The binder covered a mostly helical surface of the acyl carrier protein from Myceligenerans, where a stretch near the N-terminus, a helix and loop from mid-chain, and the C-terminal end came together. It was a nanobody of 121 residues. All structures and binding effects described here were computed, and none was measured.

Target sequence: MSSLDDTTERYIKNLICDILDVNPSDVSETSPLARHGADSLATIEIITRLEQTLGITIERQDVPRMADLAGVYDVVAEAGRRKD

Starting binder: QVQLQESGGGLEQPGGSLRLSCATSGVGFRINAVGWYRQAPGKQRELVATFSSGGTTNYADFVEGRFTISRDNAKNTVYLQMNGLRPEDTAVYYCHAFALNRVTRRVSLYWGQGTQVTVSS

Predicted complex (target, then binder):
């Protein structure tokens, strides 16, 4: 069960895959992003780009949860709901 | 629901300028960010620029300083000023928003219907 709709998930997946320079068809929801080149610098870029493009704030304690797309989607959905 | 209405597209010569507008409205929504995507024939949709509610802007690398995103809060309108237009900028330009539905607490991306920009070769 996804925490975001399909259109939003595709947007996020494409953004991440563009940063990692990988084909979105090669990345499953549960495959570790580190396997696709997500080192510390790439992770910072992903977070920065998500915050800038979606207008959200990703908390430092949530970063470990972003090890795969499923975790990214959950973190983004939670961040988008914060600050009523 | 969030409603997005684009305008300002048209035909231009290389080196020319256009200003796109995106009127936004959404009773019961909080807009986290608004921006522009484009889609050329036979290509995938790609991000052009965004403007977050906090005032931060972001641009795709291909913009190369030629486009500027801005907001007029009094009109609830986001603009894309496009200068130095090139034939490869030819595409349908879509406004998009990332927004929270305050009632359901769901967040989603919303899209306008698009406005055509054509730059002659």
């Amino acid at each position: 069960m996804s925490s975001l709709d399909d259109t939003t998930e595709r947007y996020i997946k494409n953004l991440i895959c563009d940063i990692l320079d990988v084909n979105p068809s090669d990345v499953s929801e549960t495959s570790p992003l580190a396997r696709h080149g997500a080192d510390s610098l790439a992770t910072i870029e992903i977070i920065t780009r998500l915050e800038q493009t979606l207008g959200i704030t990703i908390e430092r304690q949530d970063v470990p949860r972003m090890a795969d797309l499923a975790g990214v989607y959950d973190v983004v959905a939670e961040a988008g709901r914060r600050k009523d | 629901q969030v409603q997005l209405q684009e305008s300002g597209g048209g035909l231009e010569q290389p080196g020319g300028s256009l200003r796109l507008s995106c009127a936004t409205s959404g009773v019961g929504f909080r807009i986290n960010a608004v921006g522009w995507y484009r889609q050329a024939p036979g290509k995938q949709r790609e991000l052009v620029a965004t403007f977050s509610s906090g005032g931060t802007t972001n641009y795709a690398d291909f913009v190369e300083g030629r486009f500027t995103i801005s907001r007029d809060n009094a009109k609830n309108t986001v603009y894309l000023q496009m200068n130095g237009l090139r034939p490869e900028d030819t595409a349908v330009y879509y406004c998009h928003a990332f927004a929270l539905n305050r009632v359901t607490r769901r967040v989603s991306l919303y899209w306008g219907q698009g406005t055509q920009v054509t730059v002659s070769s």

Numbering runs sequentially along each chain, not by an antibody scheme. Every mutation was in the binder, and each mutant was built on the running best and compared with it.

At the start, binder Ala33 and Phe98 rested against target Leu54. The binder's CDR3 loop also reached target Thr8, Tyr11, Ala77, Gly80 and Arg81, while Arg30 in CDR1 hydrogen-bonded to the target's C-terminal backbone.

## Mutant 1

Asn32 to Met, in CDR1, was paired with Leu100 to Tyr, in CDR3. Asn32 had touched target Gly55 and hydrogen-bonded to the Gly80 backbone; Leu100 had rested on target Arg81. Given these mutations, the binder was predicted to bind about as well as before, and the starting design stayed. Met32 met target Leu54 and Gly80, and Tyr100 kept the Arg81 contact. New nonpolar contact may have offset lost hydrogen bonding.

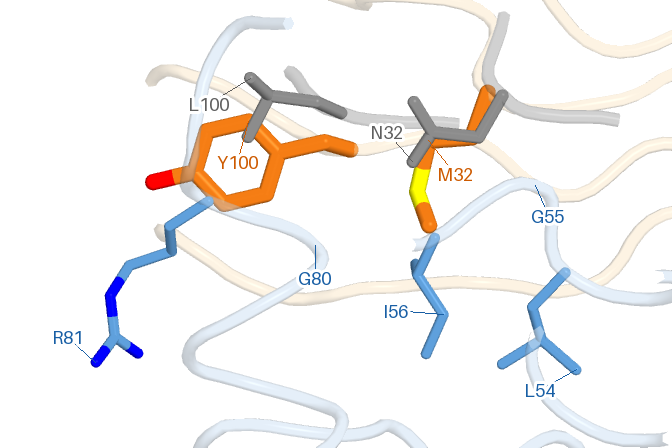
Asn32 to Met and Leu100 to Tyr near target Leu54, Gly80 and Arg81, with old side chains gray, new ones orange and target residues blue. Only one of the repeated predictions is pictured each time, with dashes for its possible hydrogen bonds; some don't hold up in repeat predictions, and the text doesn't count them.

## Mutant 2

Ala33 to Leu enlarged a CDR1 residue touching target Leu54, and Leu100 to Arg put a charge beside target Arg81. The complex was expected to be far looser than with the running best. No reliable pose emerged. Repulsion between the arginines, or crowding at position 33, could have been responsible.

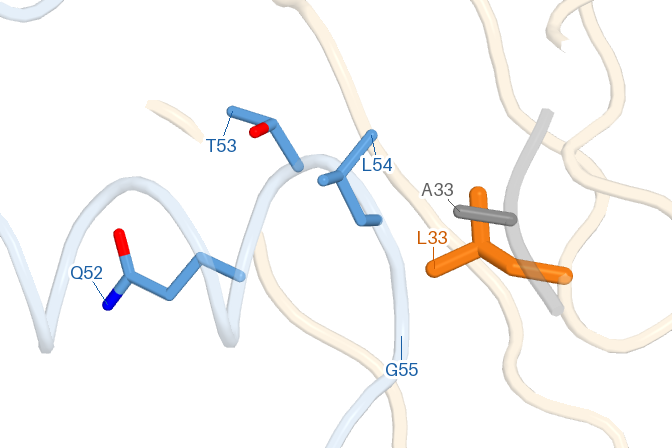
Ala33 to Leu beside target Thr53, Leu54 and Gly55.

## Mutant 3

Gly54 to Asp and Asn58 to Phe both lay in CDR2. Gly54 had no lasting target contact, and Asn58 had touched target Gln52. The predicted call was better, making this the running best. Phe58 stayed against Gln52, while Asp54 found no steady partner. Binder Leu47 gained contact with target Thr53 and binder Thr50 hydrogen-bonded to the Gln52 backbone, though binder Trp111 left target Thr7. The ring may have covered Gln52 more fully, but neither mutation was tested alone.

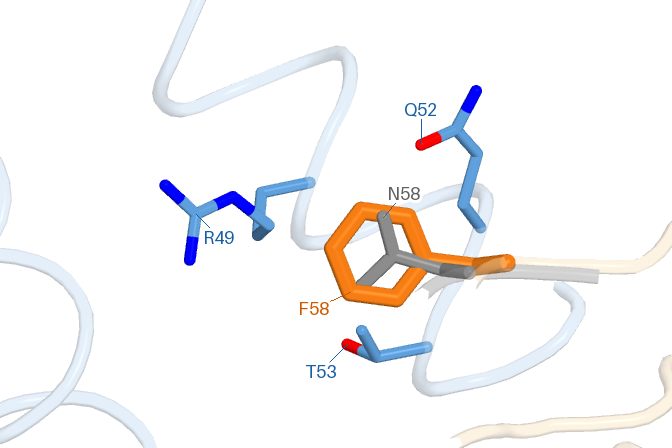
Asn58 to Phe near target Arg49, Gln52 and Thr53.

## Mutant 4

Val107 to Asp and Leu109 to Pro altered CDR3. Val107 had lain against target Ala77, Gly80 and Arg81; Leu109 had touched target Thr8 and Tyr11, with its backbone hydrogen-bonded to Thr8. With this pair, the binder was predicted to bind far worse. It could not be placed with confidence. Aspartate is costly to bury and proline lacks a backbone NH, so either could have disrupted this patch.

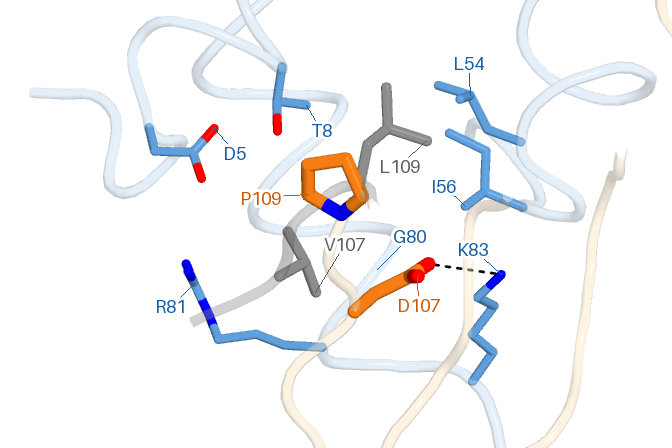
Val107 to Asp and Leu109 to Pro near target Thr8, Gly80 and Arg81.

## Mutant 5

Phe58 to Ser removed the ring beside target Gln52, and Phe98 to Lys replaced the CDR3 ring against target Leu54 and Ile56. The modelled complex was much looser than with the running best, and its arrangement was uncertain. Lysine probably suited that hydrophobic patch poorly, and serine offered little surface to Gln52.

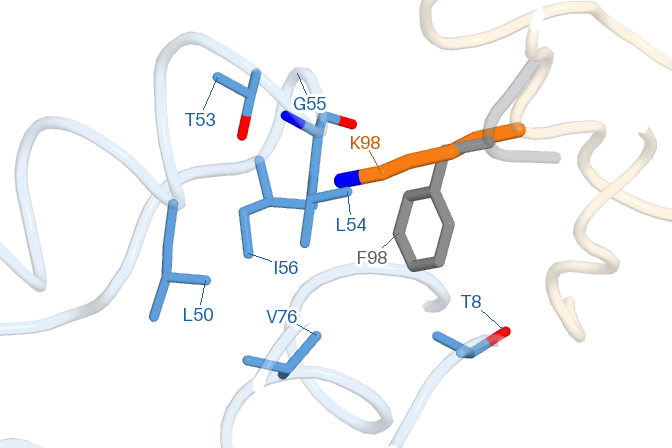
Phe98 to Lys, laid onto the earlier design's pose, near target Thr8, Leu54 and Ile56.

## Mutant 6

Asn32 to Glu changed a hydrogen-bond partner of the target's Gly80 backbone, and Phe58 to Tyr added a hydroxyl beside target Gln52. The predicted call was far worse, with no dependable pose. Glutamate cannot donate a hydrogen bond to a backbone carbonyl, and its charge might have been repelled there, although the tyrosine could also have contributed.

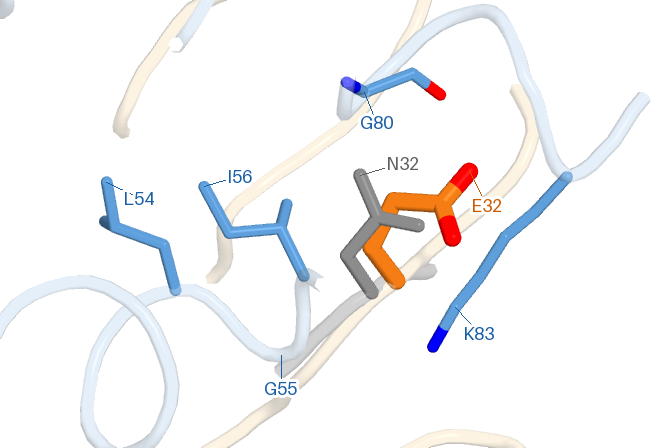
Asn32 to Glu near target Gly55, Gly80 and Lys83.

## Mutant 7

Ala33 to Leu returned, this time with Ala99 to Val. Ala33 had touched target Leu54, while Ala99 in CDR3 had no regular contact. So changed, the binder was predicted to bind better, and it became the running best. Leu33 spanned target Thr53, Leu54 and Gly55, and binder His96 gained a hydrogen bond to the Thr53 backbone, while binder Thr50 lost touch with Thr53. Leucine plausibly filled spare room, though Val99, still without a steady contact, may have helped indirectly. This pointed toward Arg100 as the problem in mutant 2, albeit on a different background.

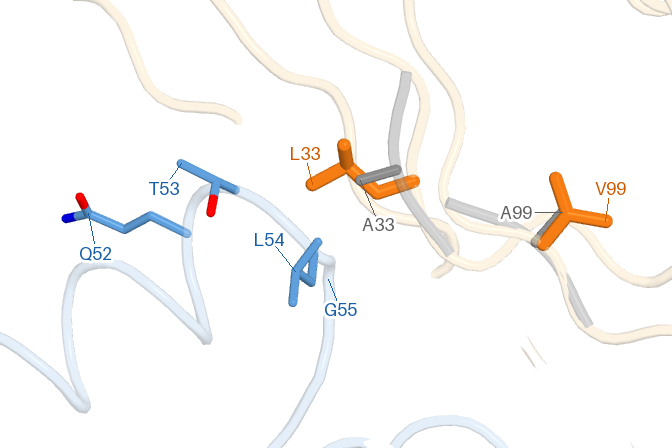
Ala33 to Leu and Ala99 to Val, with target Thr53, Leu54 and Gly55.

## Mutant 8

Arg105 to Gln and Val107 to Ile were both in CDR3. Arg105 had hydrogen-bonded to the target's Arg81 backbone, and Val107 had touched target Ala77 and Gly80. The complex was expected to be far looser than with the running best. Gln105 still touched Arg81 but lost the hydrogen bond, and the bond from binder His96 went too. Ile107 added contact with target Leu4 and backbone bonds to Ser3 and Asp5. Given those gains, the contacts did not readily explain so large a drop.

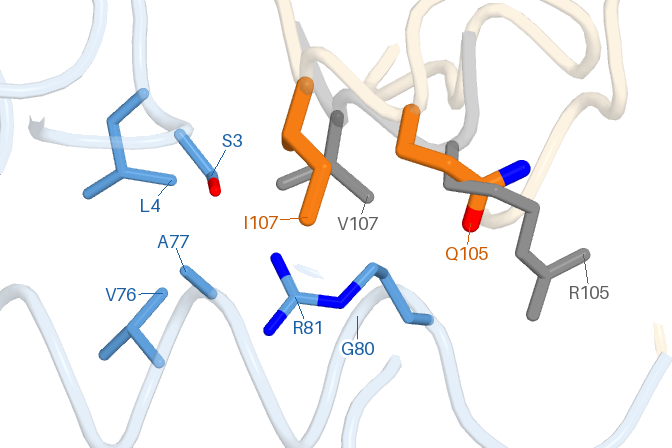
Val107 to Ile and Arg105 to Gln near target Leu4, Ala77, Gly80 and Arg81.

## Mutant 9

Arg105 to Lys and Arg106 to Tyr replaced residues hydrogen-bonded to the target backbone at Arg81 and Ser2, respectively. The predicted call was worse. Lys105 only grazed target Ser3 and Arg81, and Tyr106 leaned on Ser3. Binder Val107 gained contacts with target Ser3 and Leu4, but these apparently did not compensate for the hydrogen bonds lost by the arginines and binder His96.

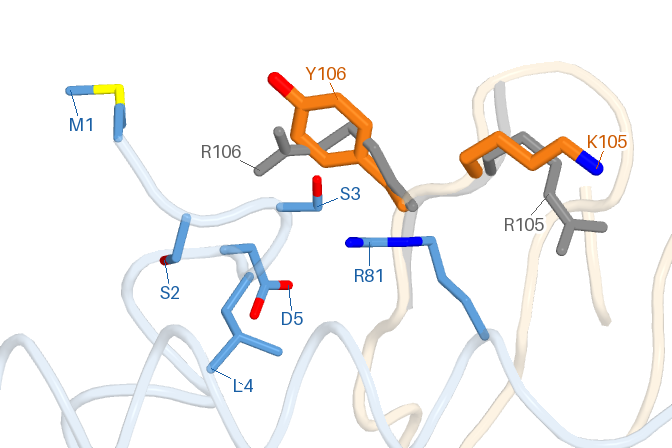
Arg106 to Tyr and Arg105 to Lys near target Ser2, Ser3 and Arg81.

## Mutant 10

Leu100 to Phe accompanied Arg105 to Lys; both old residues had contacted target Arg81. With these mutations, the binder was expected to bind much as before, so the running best stayed. Phe100 kept its contact, Lys105 merely brushed Arg81, and binder Arg30 picked up a hydrogen bond to that residue's backbone. Lysine thus seemed tolerable, suggesting that Tyr106 had been the costlier change in mutant 9.

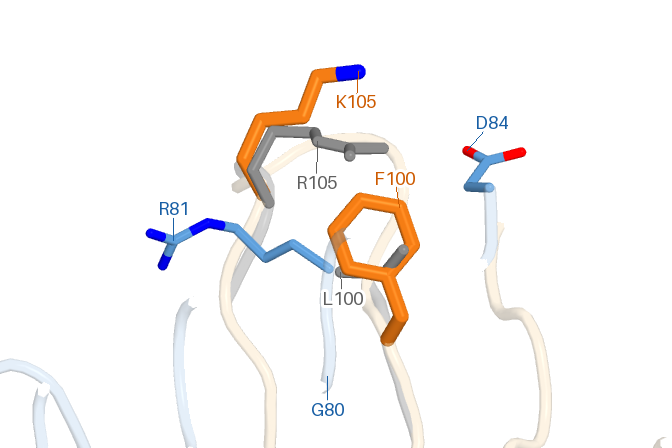
Leu100 to Phe and Arg105 to Lys beside target Gly80, Arg81 and Asp84.

## Mutant 11

Arg30 to Gln changed a residue hydrogen-bonded to the target backbone at Gly80 and Arg82, and Phe58 to Leu changed the ring on target Gln52. The computed complex was far looser than with the running best. Leu58 still met Gln52, but Gln30 only skimmed the target's tail. The shorter, neutral glutamine probably could not reproduce arginine's hold on the backbone, and losing the ring may have added to the cost.

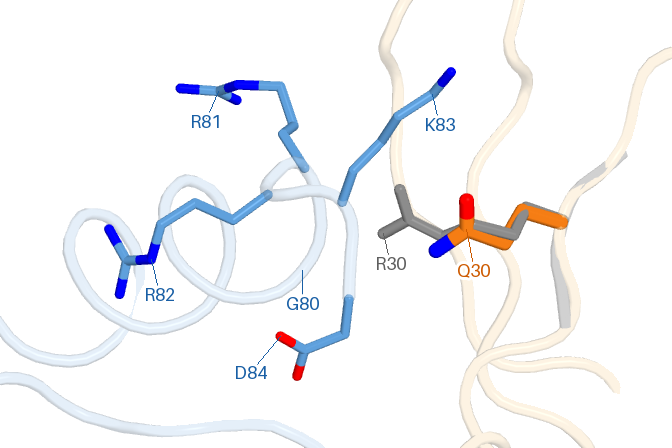
Arg30 to Gln near target Gly80, Arg82, Lys83 and Asp84.

## Mutant 12

Leu100 to Pro and Ser108 to Asn altered CDR3 residues that had, respectively, touched target Arg81 and hydrogen-bonded to target Asp5. The predicted call was far worse, and no trustworthy pose was found. Proline may have distorted the loop, or asparagine may have been too long for serine's place.

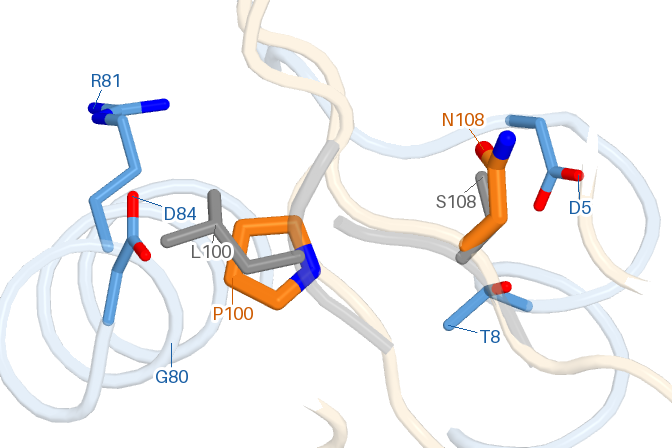
Ser108 to Asn and Leu100 to Pro near target Asp5 and Arg81.

## Mutant 13

Phe98 to Met changed the ring against target Leu54 and Ile56, while Ser108 to Thr added a methyl to the partner of target Asp5. Carrying both, the binder was predicted to bind far worse, and its position was unresolved. Even these conservative swaps may have spoiled a close fit, since methionine lacks a flat face and threonine is branched near the backbone.

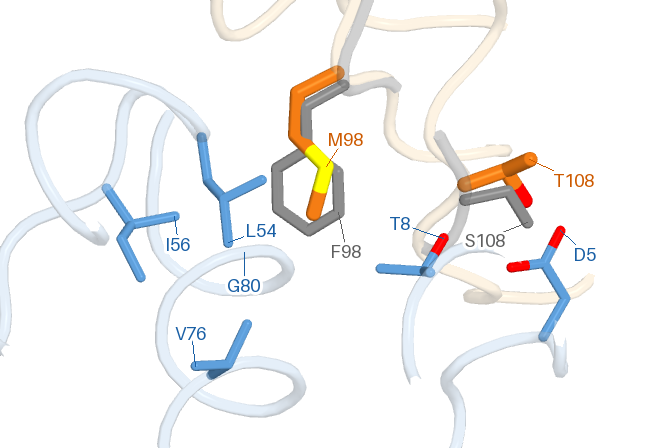
Phe98 to Met and Ser108 to Thr near target Asp5, Leu54 and Ile56.

## Mutant 14

Asn32 to Leu removed the amide bonded to the target's Gly80 backbone, and Phe98 to Trp enlarged the ring on target Leu54 and Ile56. The complex was expected to be much looser than with the running best. No convincing pose appeared. Tryptophan may have been too bulky, or the lost hydrogen bond may have mattered.

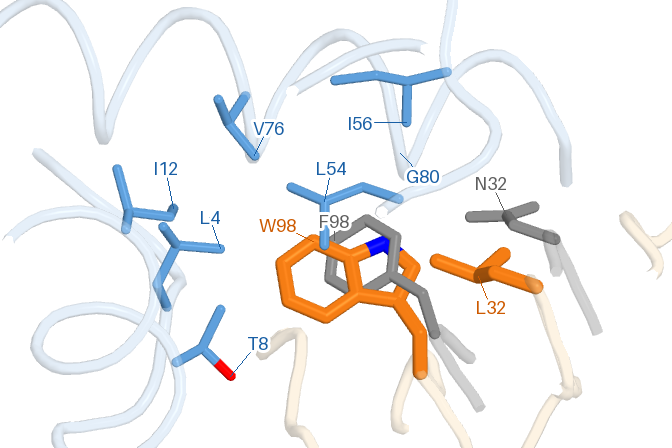
Phe98 to Trp and Asn32 to Leu near target Leu54, Ile56 and Gly80.

## Mutant 15

Asn32 to Leu was next paired with Val107 to Leu. Asn32 had bonded to the target's Gly80 backbone, and Val107 had touched target Ala77 and Gly80. The predicted call was better, and this became the running best. Leu32 lay against target Gly80 and Lys83. Leu107 kept valine's contacts, reached target Leu4, and formed backbone hydrogen bonds with Ser3 and Asp5. Binder Phe98 gained target Thr8, binder Leu100 gained Asp84, and binder Arg30 exchanged its Gly80 bond for one to Lys83.

Broader nonpolar contact probably helped, though Ile107 had made similar contacts in mutant 8, so these alone were no guarantee. The result also implicated Trp98 in mutant 14.

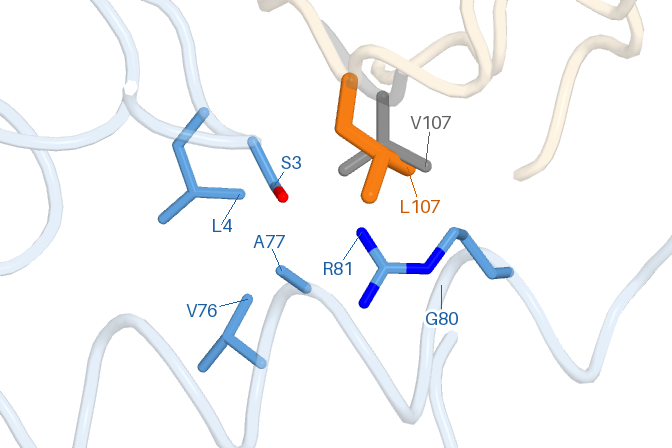
Val107 to Leu among target Ser3, Leu4, Ala77 and Gly80.

## Mutant 16

Leu100 to Gln changed a residue against target Arg81 and Asp84. Arg106 to Asp reversed the charge of one that touched target Asp5 and hydrogen-bonded to the Ser2 and Leu4 backbone. With this pair, the binder was predicted to bind far worse. Both new residues made only glancing contact, and binder Arg102 lost its salt bridge to target Asp84, although binder Arg30 gained one. Asp106 was plausibly repelled by Asp5, and glutamine seemed a poor substitute for leucine's nonpolar surface.

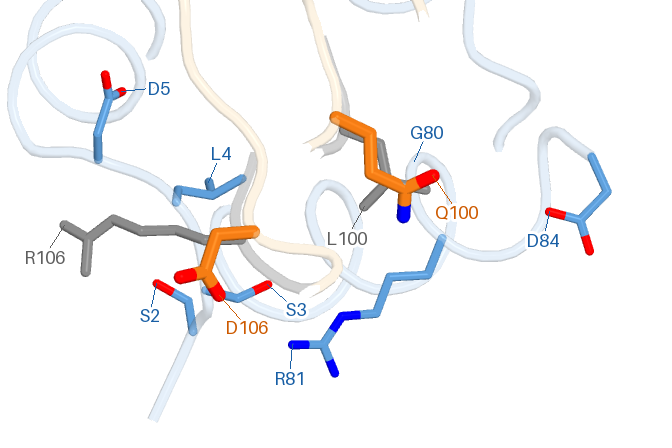
Arg106 to Asp and Leu100 to Gln near target Ser2, Asp5, Arg81 and Asp84.

## Mutant 17

Phe98 to Tyr added a hydroxyl to the ring touching target Thr8, Leu54 and Ile56, and Leu100 to Val shortened the residue on target Arg81 and Asp84. The modelled complex was far looser than with the running best. Tyr98 retained only Leu54, Val100 had no lasting contact, and the salt bridge from binder Arg102 disappeared. The hydroxyl probably fitted the hydrophobic patch badly, and valine seemed too short to reach.

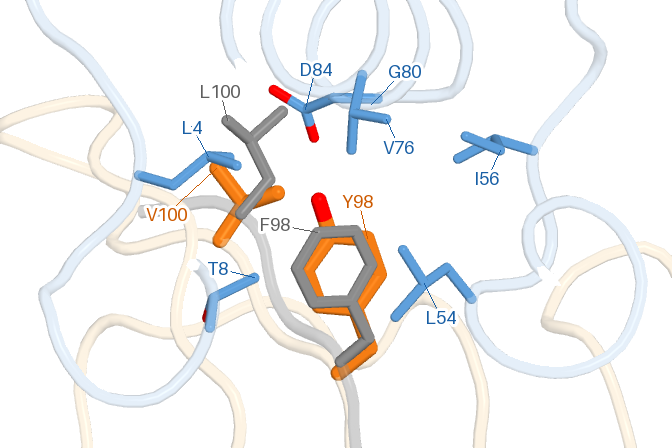
Phe98 to Tyr and Leu100 to Val near target Thr8, Leu54, Ile56 and Asp84.

## Mutant 18

Leu33 to Phe enlarged the residue spanning target Thr53, Leu54 and Gly55. Leu109 to His changed the one against target Thr7, Thr8 and Tyr11. The predicted call was far worse, without a credible pose. Phenylalanine may have overfilled its space, or polar histidine may have matched leucine's site poorly.

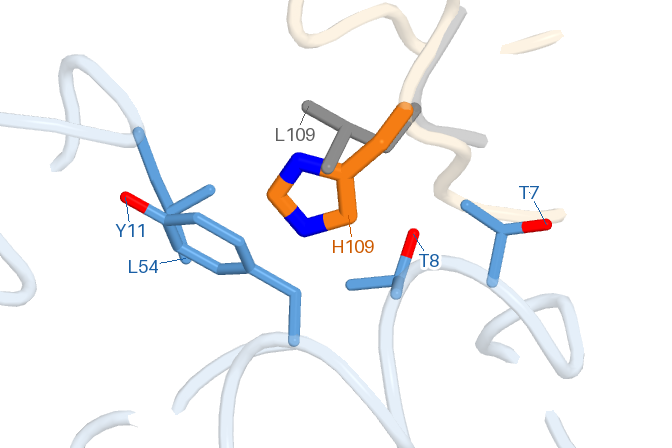
Leu109 to His, laid onto the earlier design's pose, near target Thr7, Thr8 and Tyr11.

## What the target wanted

The overall best was mutant 15, predicted to bind far better than the start, with a confidently modelled interface. It carried Asn32 to Leu, Ala33 to Leu, Gly54 to Asp, Asn58 to Phe, Ala99 to Val and Val107 to Leu.

Final binder: QVQLQESGGGLEQPGGSLRLSCATSGVGFRILLVGWYRQAPGKQRELVATFSSDGTTFYADFVEGRFTISRDNAKNTVYLQMNGLRPEDTAVYYCHAFVLNRVTRRLSLYWGQGTQVTVSS

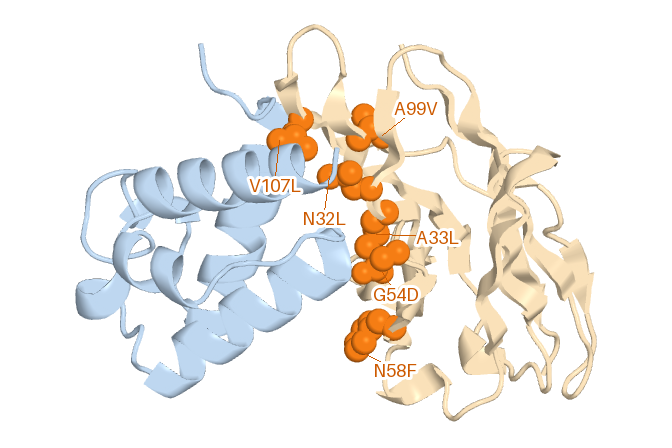
The whole final complex, with the target pale blue, the binder pale orange and side chains that differ from the start as orange spheres.

The predictions favored a snug, nonpolar centre. Binder Phe98 sat against target Thr8, Leu54 and Ile56, and every mutant replacing it fared far worse. Leucines suited binder positions 32, 33, 107 and 109, covering target Gly80, Leu54, Leu4 and Tyr11, respectively. Phenylalanine was favored at 58, against target Gln52. Position 100 appeared to need leucine or an aromatic ring beside target Arg81.

Around that centre, the predictions favored polar partners for the target's two ends. Binder Arg30, Arg105 and Arg106 hydrogen-bonded to backbone, Arg102 and Arg105 paired with target Asp84, and Ser108 bonded to target Asp5. Binder Asp54 ultimately formed a salt bridge with target Lys83.

The predictions argued against charges at binder positions 32, 98, 100 and 107, an acid at 106, prolines at 100 or 109, and resizing residues 98 or 108. Because mutations always came in pairs, each preference remained an inference.